The binder covers a patch of a HIRAN domain-containing protein from Burkholderiales: a loop and strand near the N-terminus, neighbouring strands, and one side of a helix. Much of this surface is nonpolar, interspersed with threonines and a few charges.

Target sequence: MEPAAPAVDASIFTLLGGTTIPDRAAIVRAECREGSRVELRRRDASSSHIDVWLECRPRLPLMRAWKMIGHVPEGTAAALLPLADERSTVIAHGTVRTVYAPTGRNEAVVTVEIRPQTQG

Starting antibody Fv: VH: EVQLVESGGGLVQPGGSLRLSCAASGFTSSDSNIHWVRQAPGKGLEWVASILTIMDKTSYADSVKGRFTISADTSKNTAYLQMNSLRAEDTAVYYCARVDDSNLYDFYLQALAYWGQGTLVTVSS VL: DIQMTQSPSSLSASVGDRVTITCRASQSNIFLPVAWYQQKPGKAPKLLIYSNNKLQSGVPSRFSGSRSGTDFTLTISSLQPEDFATYYCQQNKGIYPWTFGQGTKVELK

Folding the sequences together gives this model.
């Protein structure tokens, strides 16, 4: 079998930081599933910090609820930021790949696959 | 001060089983990212398996999938490699290795910063 | 799985030489962290470089790493007697299987 032509993989896989904070862990347990969509947002225009917002199920049609559940770890953020428009608050979109919240631990662990929008 | 010590290697016949242990000491984090890496005599390094304890995520090389099982007991700071249905080509020095705890949550910065001394597994009739 | 093809398989060099070793990834991944290890006979590997170009603590600054496209390079700017060893690259992508290159033995000319 002839191999498929190699495609450029522009995605990055990361674990989210700060998901153990109780309010965020509650959102993760209630709303976060494999396949859920996330939006990466610059914390402010000059920030090196990237916050991760979860798209939550709308209670009404046409209403989207976004809730912040954590942040991108520093090393991963440093890899992503050079690819983003300096003026954009939205860095990229991503998909939740793993949600781990075992009974008996006060932790919610989330991994996401991020694909920058402006890959060119 | 930090240390990884493998044990449980030895001589076994084809089809047999062995259980390797990797005892960690001097680390402050109860969670870890532990890998088993093997090296056949005169050959290069081959990644075998990993466990990331914070999400109980295991991964295996195709060459060992279905025969080997990695596990961890975080209360004992010990990881294990259960090796079943051993074959002659499994003969190697088996190392355990650990990602630096400061990078445990940042996948982009991970690499095997700490290594044990290795334990020899010989599979021979 | 991403395969890492390492070259050369061996090289001979003198103390003071600049040495370069290359690994090529089988896939065009924009975000691919690669580490480099040194191994001496009878010893466990030692981490030199992680995340493509970051120097591990305690490793001499004559070691450096770089990336151009799918090519990842380890450079020793001025080879020292203790640097005769075998070197391995490893791709370290996330929670999926990690893979080593085949190794490069650096020998005294």
């Amino acid at each position: 079998m002839e191999p498929a032509a190699p495609a450029v993989d522009a995605s990055i896989f990361t674990l989210l930081g700060g998901t153990t904070i109780p309010d965020r862990a509650a959102i993760v347990r209630a709303e976060c599933r494999e396949g859920s969509r996330v939006e990466l947002r610059r914390r402010d225009a000059s920030s090196s910090h990237i916050d991760v917002w979860l798209e939550c199920r709308p209670r009404l049609p046409l209403m989207r609820a976004w809730k912040m559940i954590g942040h991108v770890p520093e090393g991963t953020a440093a890899a992503l930021l050079p690819l983003a428009d300096e003026r954009s608050t939205v860095i990229a979109h991503g998909t939740v790949r793993t949600v781990y919240a075992p009974t008996g631990r006060n932790e919610a662990v989330v991994t996401v696959e991020i694909r920058p929008q402006t890959q060119g | 001060e930090v240390q990884l010590v493998e044990s449980g290697g030895g001589l076994v016949q084809p089809g047999g089983s062995l259980r390797l242990s990797c005892a960690a000491s001097g680390f402050t984090s109860s969670d870890s990212n532990i890998h088993w890496v093997r090296q056949a005599p005169g050959k290069g390094l081959e990644w075998v398996a990993s466990i990331l304890t914070i999400m109980d995520k295991t991964s295996y090389a195709d060459s060992v999938k279905g025969r080997f099982t990695i596990s961890a007991d975080t209360s004992k700071n010990t990881a294990y490699l259960q090796m079943n249905s051993l074959r002659a080509e499994d003969t190697a020095v088996y190392y355990c290795a650990r990602v630096d705890d400061s990078n445990l949550y940042d996948f982009y910065l991970q690499a095997l910063a700490y290594w044990g001394q290795g334990t020899l597994v010989t599979v021979s009739s | 799985d991403i395969q890492m093809t390492q070259s050369p398989s061996s090289l001979s060099a003198s103390v003071g030489d600049r040495v370069t070793i290359t690994c090529r990834a089988s896939q065009s991944n924009i975000f691919l962290p690669v580490a480099w290890y040194q191994q001496k006979p009878g010893k466990a590997p030692k981490l030199l470089i992680y995340s493509n170009n970051k120097l591990q603590s305690g490793v001499p600054s004559r070691f450096s790493g770089s990336r151009s496209g799918t090519d990842f390079t380890l450079t020793i700017s001025s080879l020292q007697p203790e640097d005769f060893a075998t070197y391995y690259c490893q791709q370290n992508k996330g929670i999926y299987p990690w893979t080593f290159g085949q190794g490069t033995k650096v020998e005294l000319k």

All structures and effects on binding here come from a model's assessment of the interface, not from measurement. Numbering is sequential along each chain rather than Kabat-style. Each mutant is compared with the parent sequence, meaning the best design so far.

Heavy-chain D106K with light-chain F31Y comes out far behind in the prediction. In the parent, heavy-chain D106 (CDR-H3) hydrogen-bonds to target G75 and T76 at the start of the helix, while light-chain F31 (CDR-L1) nestles among target I12, A79, L80, L83 and P116. The mutant cannot be placed reliably. Reversing the charge or burying a hydroxyl could each be responsible.

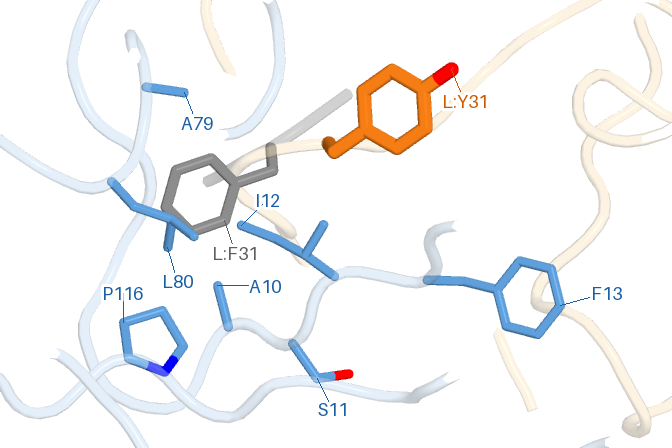
Light-chain F31Y near target I12, A79, L80 and P116, with the old side chain gray, the new one orange and the target blue. Each close-up shows one of several predicted models, with close polar atoms joined by dashes; the discussion ignores those that don't recur across predictions.

Light-chain I30L with I95R is predicted to be helpful, and both swaps carry forward. Leucine keeps the backbone hydrogen bond to target D9 and trades contact with target V8 for L83. Arginine, in CDR-L3, still lies against target F13 and adds a salt bridge to target E113, though close to the target's positive R97. Light-chain N29 loses its hydrogen bond to D9. Either swap could supply the gain.

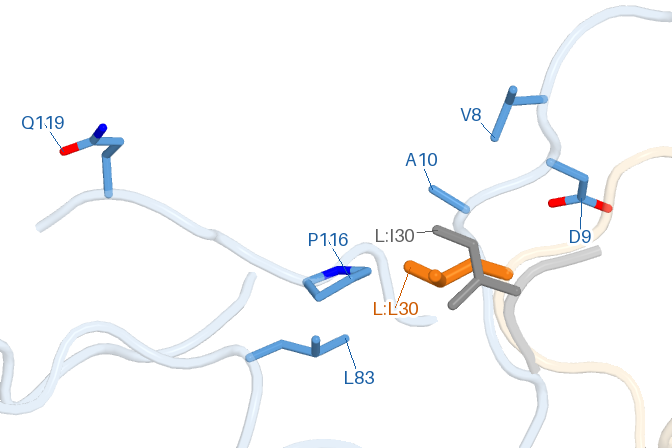
Light-chain I30L with target V8, D9, A10 and L83.

Light-chain N29H comes out ahead in the prediction and joins the parent sequence. Both side chains rest against target D9, so the contacts do not explain the gain. A flat ring may simply fit this spot better.

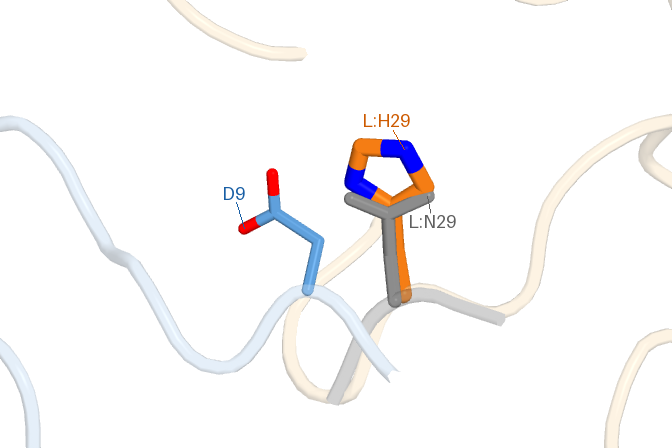
Light-chain N29H beside target D9.

The mutant with light-chain S28I and F31M is less likely to bind, by the model. Isoleucine preserves serine's contact with target V8 and its backbone bond to D9. Methionine stays in the nonpolar pocket but loses target A10 and P116, and light-chain L30 slips off target L83. Poorer filling of the pocket is the likelier cause, although neither swap is tried alone.

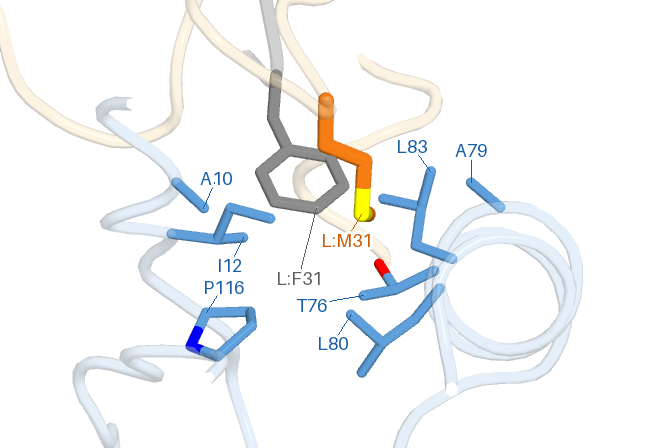
Light-chain F31M among target A10, I12, A79, L80, L83 and P116.

Heavy-chain F107K with light-chain K93R is predicted to be very harmful. The parent's F107 lies along target F13, T14 and L15, and its K93 pairs with target D9 and bonds to the backbone of target S11. No dependable binding geometry emerges for the mutant. Arginine keeps the charge, so the more suspect change is putting lysine on a greasy strand.

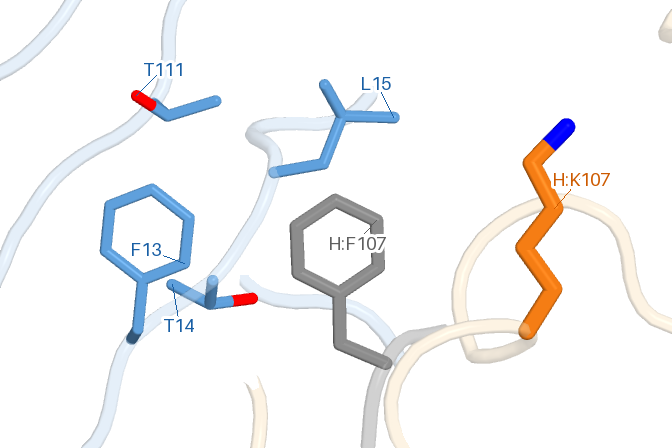
Heavy-chain F107K, overlaid on the parent's pose, with target F13, T14, L15 and T111.

Heavy-chain Y105I falls far behind in the prediction. Isoleucine touches target L15 just as tyrosine does, and the only contact lost is between heavy-chain Y108 and target T76. That hardly explains so large a drop. Perhaps a β-branched residue disturbs the shape of CDR-H3.

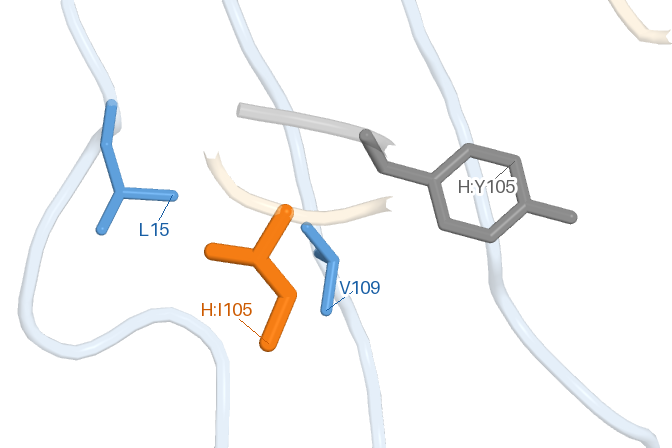
Heavy-chain Y105I near target L15 and V109, with the parent overlaid on the mutant's pose.

With heavy-chain I54D and L109T, the design is much less likely to bind, by the model. In CDR-H2, aspartate gives up isoleucine's contact with target L15 and only grazes target Y100 and V109, while heavy-chain M55 loses Y100. In CDR-H3, threonine scarcely reaches target G75, which leucine covers. Both swaps replace nonpolar contact with a polar group that finds no partner, so both may contribute.

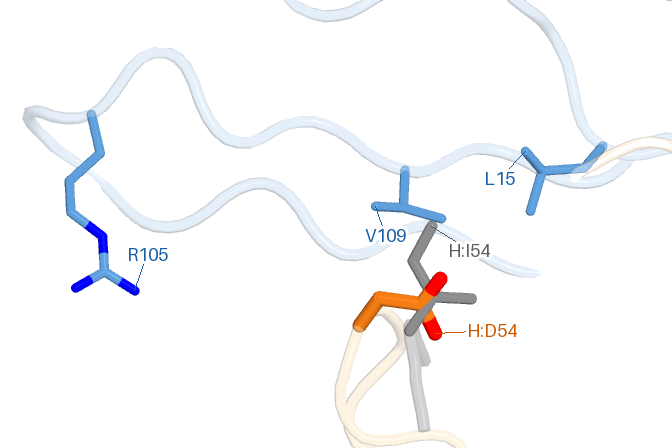
Heavy-chain I54D with target L15, R105 and V109.

Heavy-chain Y105W with D106M also lands far behind in the prediction, and the model finds no convincing placement. Tryptophan adds bulk where tyrosine meets target L15, and methionine cannot reproduce aspartate's hydrogen bonds at target G75 and T76. A carboxylate suits the exposed backbone NH groups at the start of a helix, which could explain why both mutants lacking D106 fare badly, though each carries another swap.

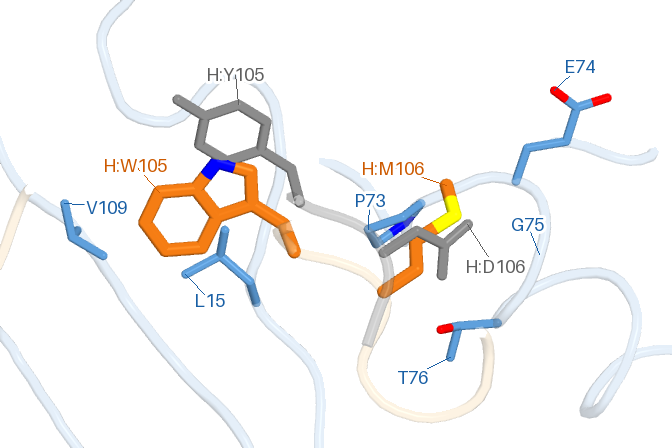
Heavy-chain D106M and Y105W, overlaid on the parent's pose, with target L15, P73, G75 and T76.

Light-chain S28Y with R95Q is predicted to be harmless but no improvement, so the parent stays. Tyrosine reaches target P6 and A7, and its backbone bond shifts from target D9 to V8. Glutamine keeps target F13 while shedding both the attraction to E113 and the repulsion from R97. These positions may be tolerant, or the effects may cancel.

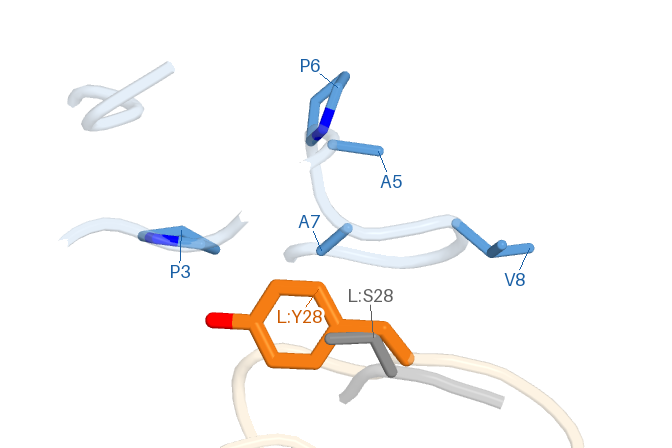
Light-chain S28Y alongside target P6, A7 and V8.

Light-chain R95G comes out level in the prediction and is not kept. Glycine only brushes target F13 and has no salt bridge to E113, while heavy-chain I54 picks up target V109. Arginine therefore seems to add little overall, perhaps because nearby target R97 offsets its favorable contacts.

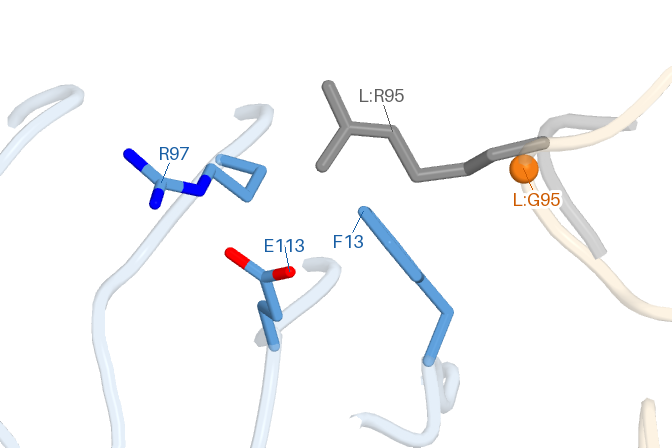
Light-chain R95G with target F13, R97 and E113.

Light-chain H29R with R95D is predicted to be harmful. The new arginine forms a salt bridge with target D9 and a hydrogen bond to S11, but light-chain K93 loses its bonds to those same residues, and light-chain Y96 loses its bond to D9. The aspartate makes no lasting contact. Arginine appears to displace existing partners, and an acid near target E113 may also hurt.

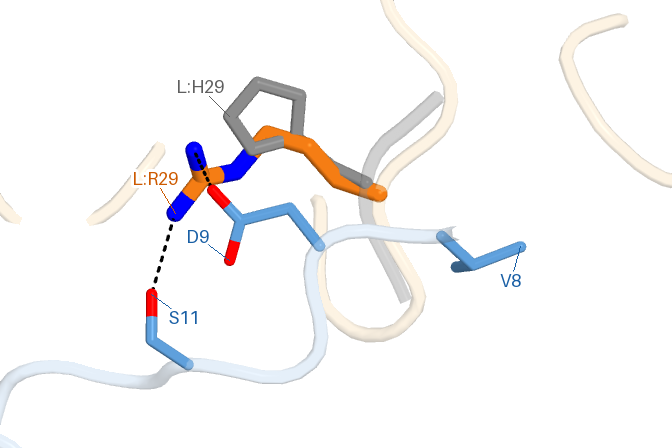
Light-chain H29R with target V8, D9 and S11.

Heavy-chain L109G with light-chain H29F comes out behind in the prediction. Glycine loses leucine's contact with target G75, while phenylalanine rests on target D9 as histidine does. Heavy-chain Y105 gains backbone hydrogen bonds to target T14 and L15, but light-chain S28 leaves target V8 and light-chain K93 loses its salt bridge. The missing leucine, together with a floppier CDR-H3, is a plausible cause.

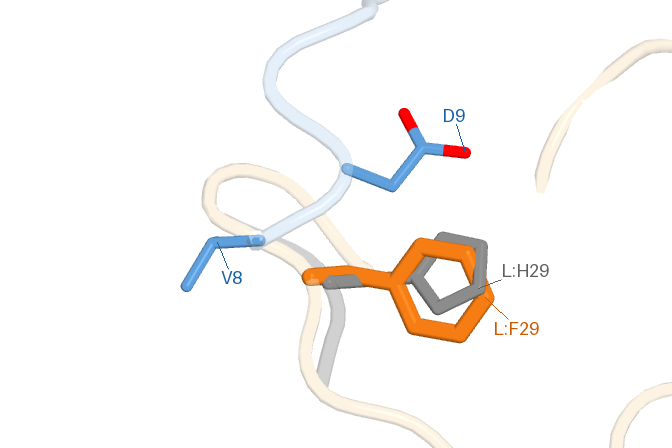
Light-chain H29F with target V8 and D9.

Heavy-chain M55E with light-chain H29F is more likely to bind, by the model, and becomes the parent sequence. Methionine lies against target T98, Y100 and T111, whereas glutamate hydrogen-bonds to both threonines, whose hydroxyls suit a carboxylate. Phenylalanine stays on target D9, and heavy-chain I54 gains target V109. Once more heavy-chain Y105 gains its backbone bonds and light-chain K93 loses its salt bridge, suggesting that both shifts follow H29F. The gain itself belongs to the pair.

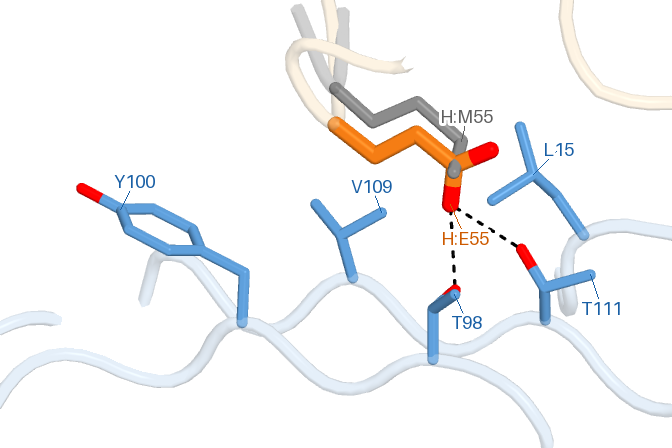
Heavy-chain M55E with target T98, Y100, V109 and T111.

Heavy-chain F107T with Y108W is predicted to be strongly harmful. Threonine bonds to the backbone of target F13 and touches T14, but abandons phenylalanine's contacts with L15 and T111. Tryptophan keeps target I12 and A79 and adds G75 and T76. Meanwhile, heavy-chain Y105 loses its backbone bond to L15, and light-chain Y96 its bond to D9. Uncovering the strand probably costs more than the new contacts return, though tryptophan could also crowd the site.

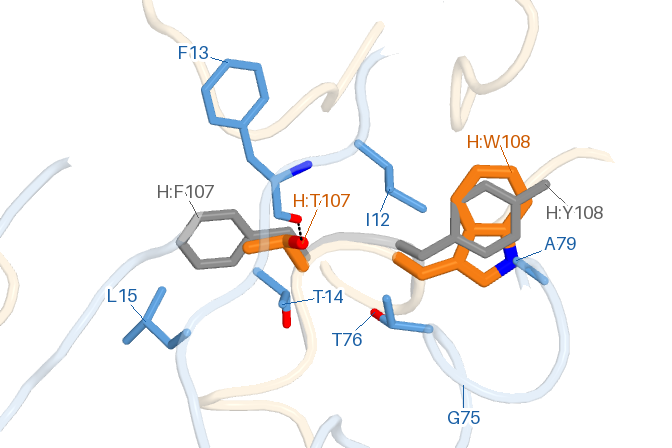
Heavy-chain F107T and Y108W with target I12, F13, T14, L15, G75, T76 and A79.

Light-chain F29L leaves the design far less likely to bind, by the model. Leucine still touches target D9, yet heavy-chain Y105 loses both backbone bonds and heavy-chain E55 loses its bond to target T98. Since histidine also beats asparagine here, a ring may help seat the whole Fv in a way that nonpolar character alone does not.

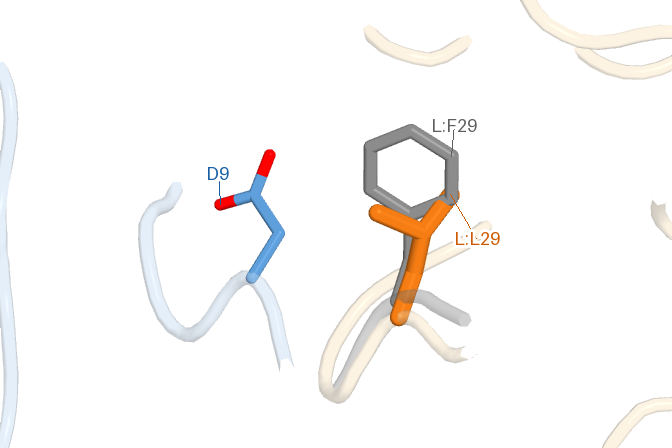
Light-chain F29L beside target D9.

The best design overall carries heavy-chain M55E and light-chain N29F, I30L and I95R. It comes out far ahead of the start in the prediction, with a confidently modelled interface.

Final sequence: VH: EVQLVESGGGLVQPGGSLRLSCAASGFTSSDSNIHWVRQAPGKGLEWVASILTIEDKTSYADSVKGRFTISADTSKNTAYLQMNSLRAEDTAVYYCARVDDSNLYDFYLQALAYWGQGTLVTVSS VL: DIQMTQSPSSLSASVGDRVTITCRASQSFLFLPVAWYQQKPGKAPKLLIYSNNKLQSGVPSRFSGSRSGTDFTLTISSLQPEDFATYYCQQNKGRYPWTFGQGTKVELK

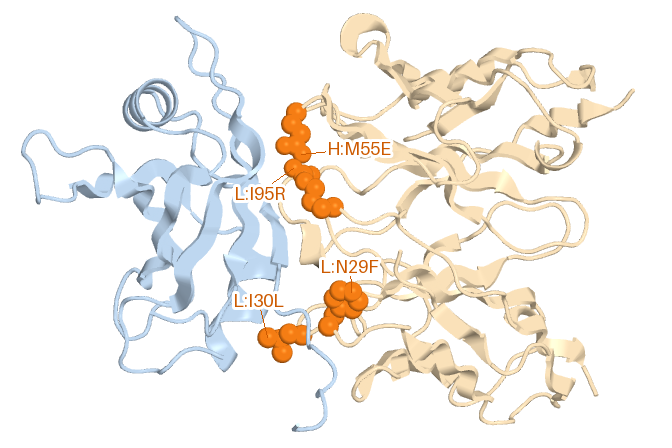
The final complex, with the target pale blue, the binder pale orange and side chains that differ from the start as orange spheres.

For this target, the predictions favor aromatic side chains around the N-terminal loop and strand: light-chain F29 against target D9, light-chain F31 in the pocket around target I12, A79, L80 and L83, and heavy-chain Y105 and F107 along target F13 to L15. The evidence is cleanest at light-chain 29 and heavy-chain 105, where single swaps to aliphatic residues are predicted to be very harmful.

Evidence from paired swaps supports acids with hydrogen-bond partners, namely heavy-chain D106 at target G75 and T76 and heavy-chain E55 at target T98 and T111. It also supports nonpolar residues at heavy-chain 54 and 109 and leucine at light-chain 30. Light-chain 95, and possibly 28, allow more freedom. The predictions argue against shrinking or charging the nonpolar contacts, removing the acid at the helix, or adding a salt bridge to target D9 that displaces its existing partners.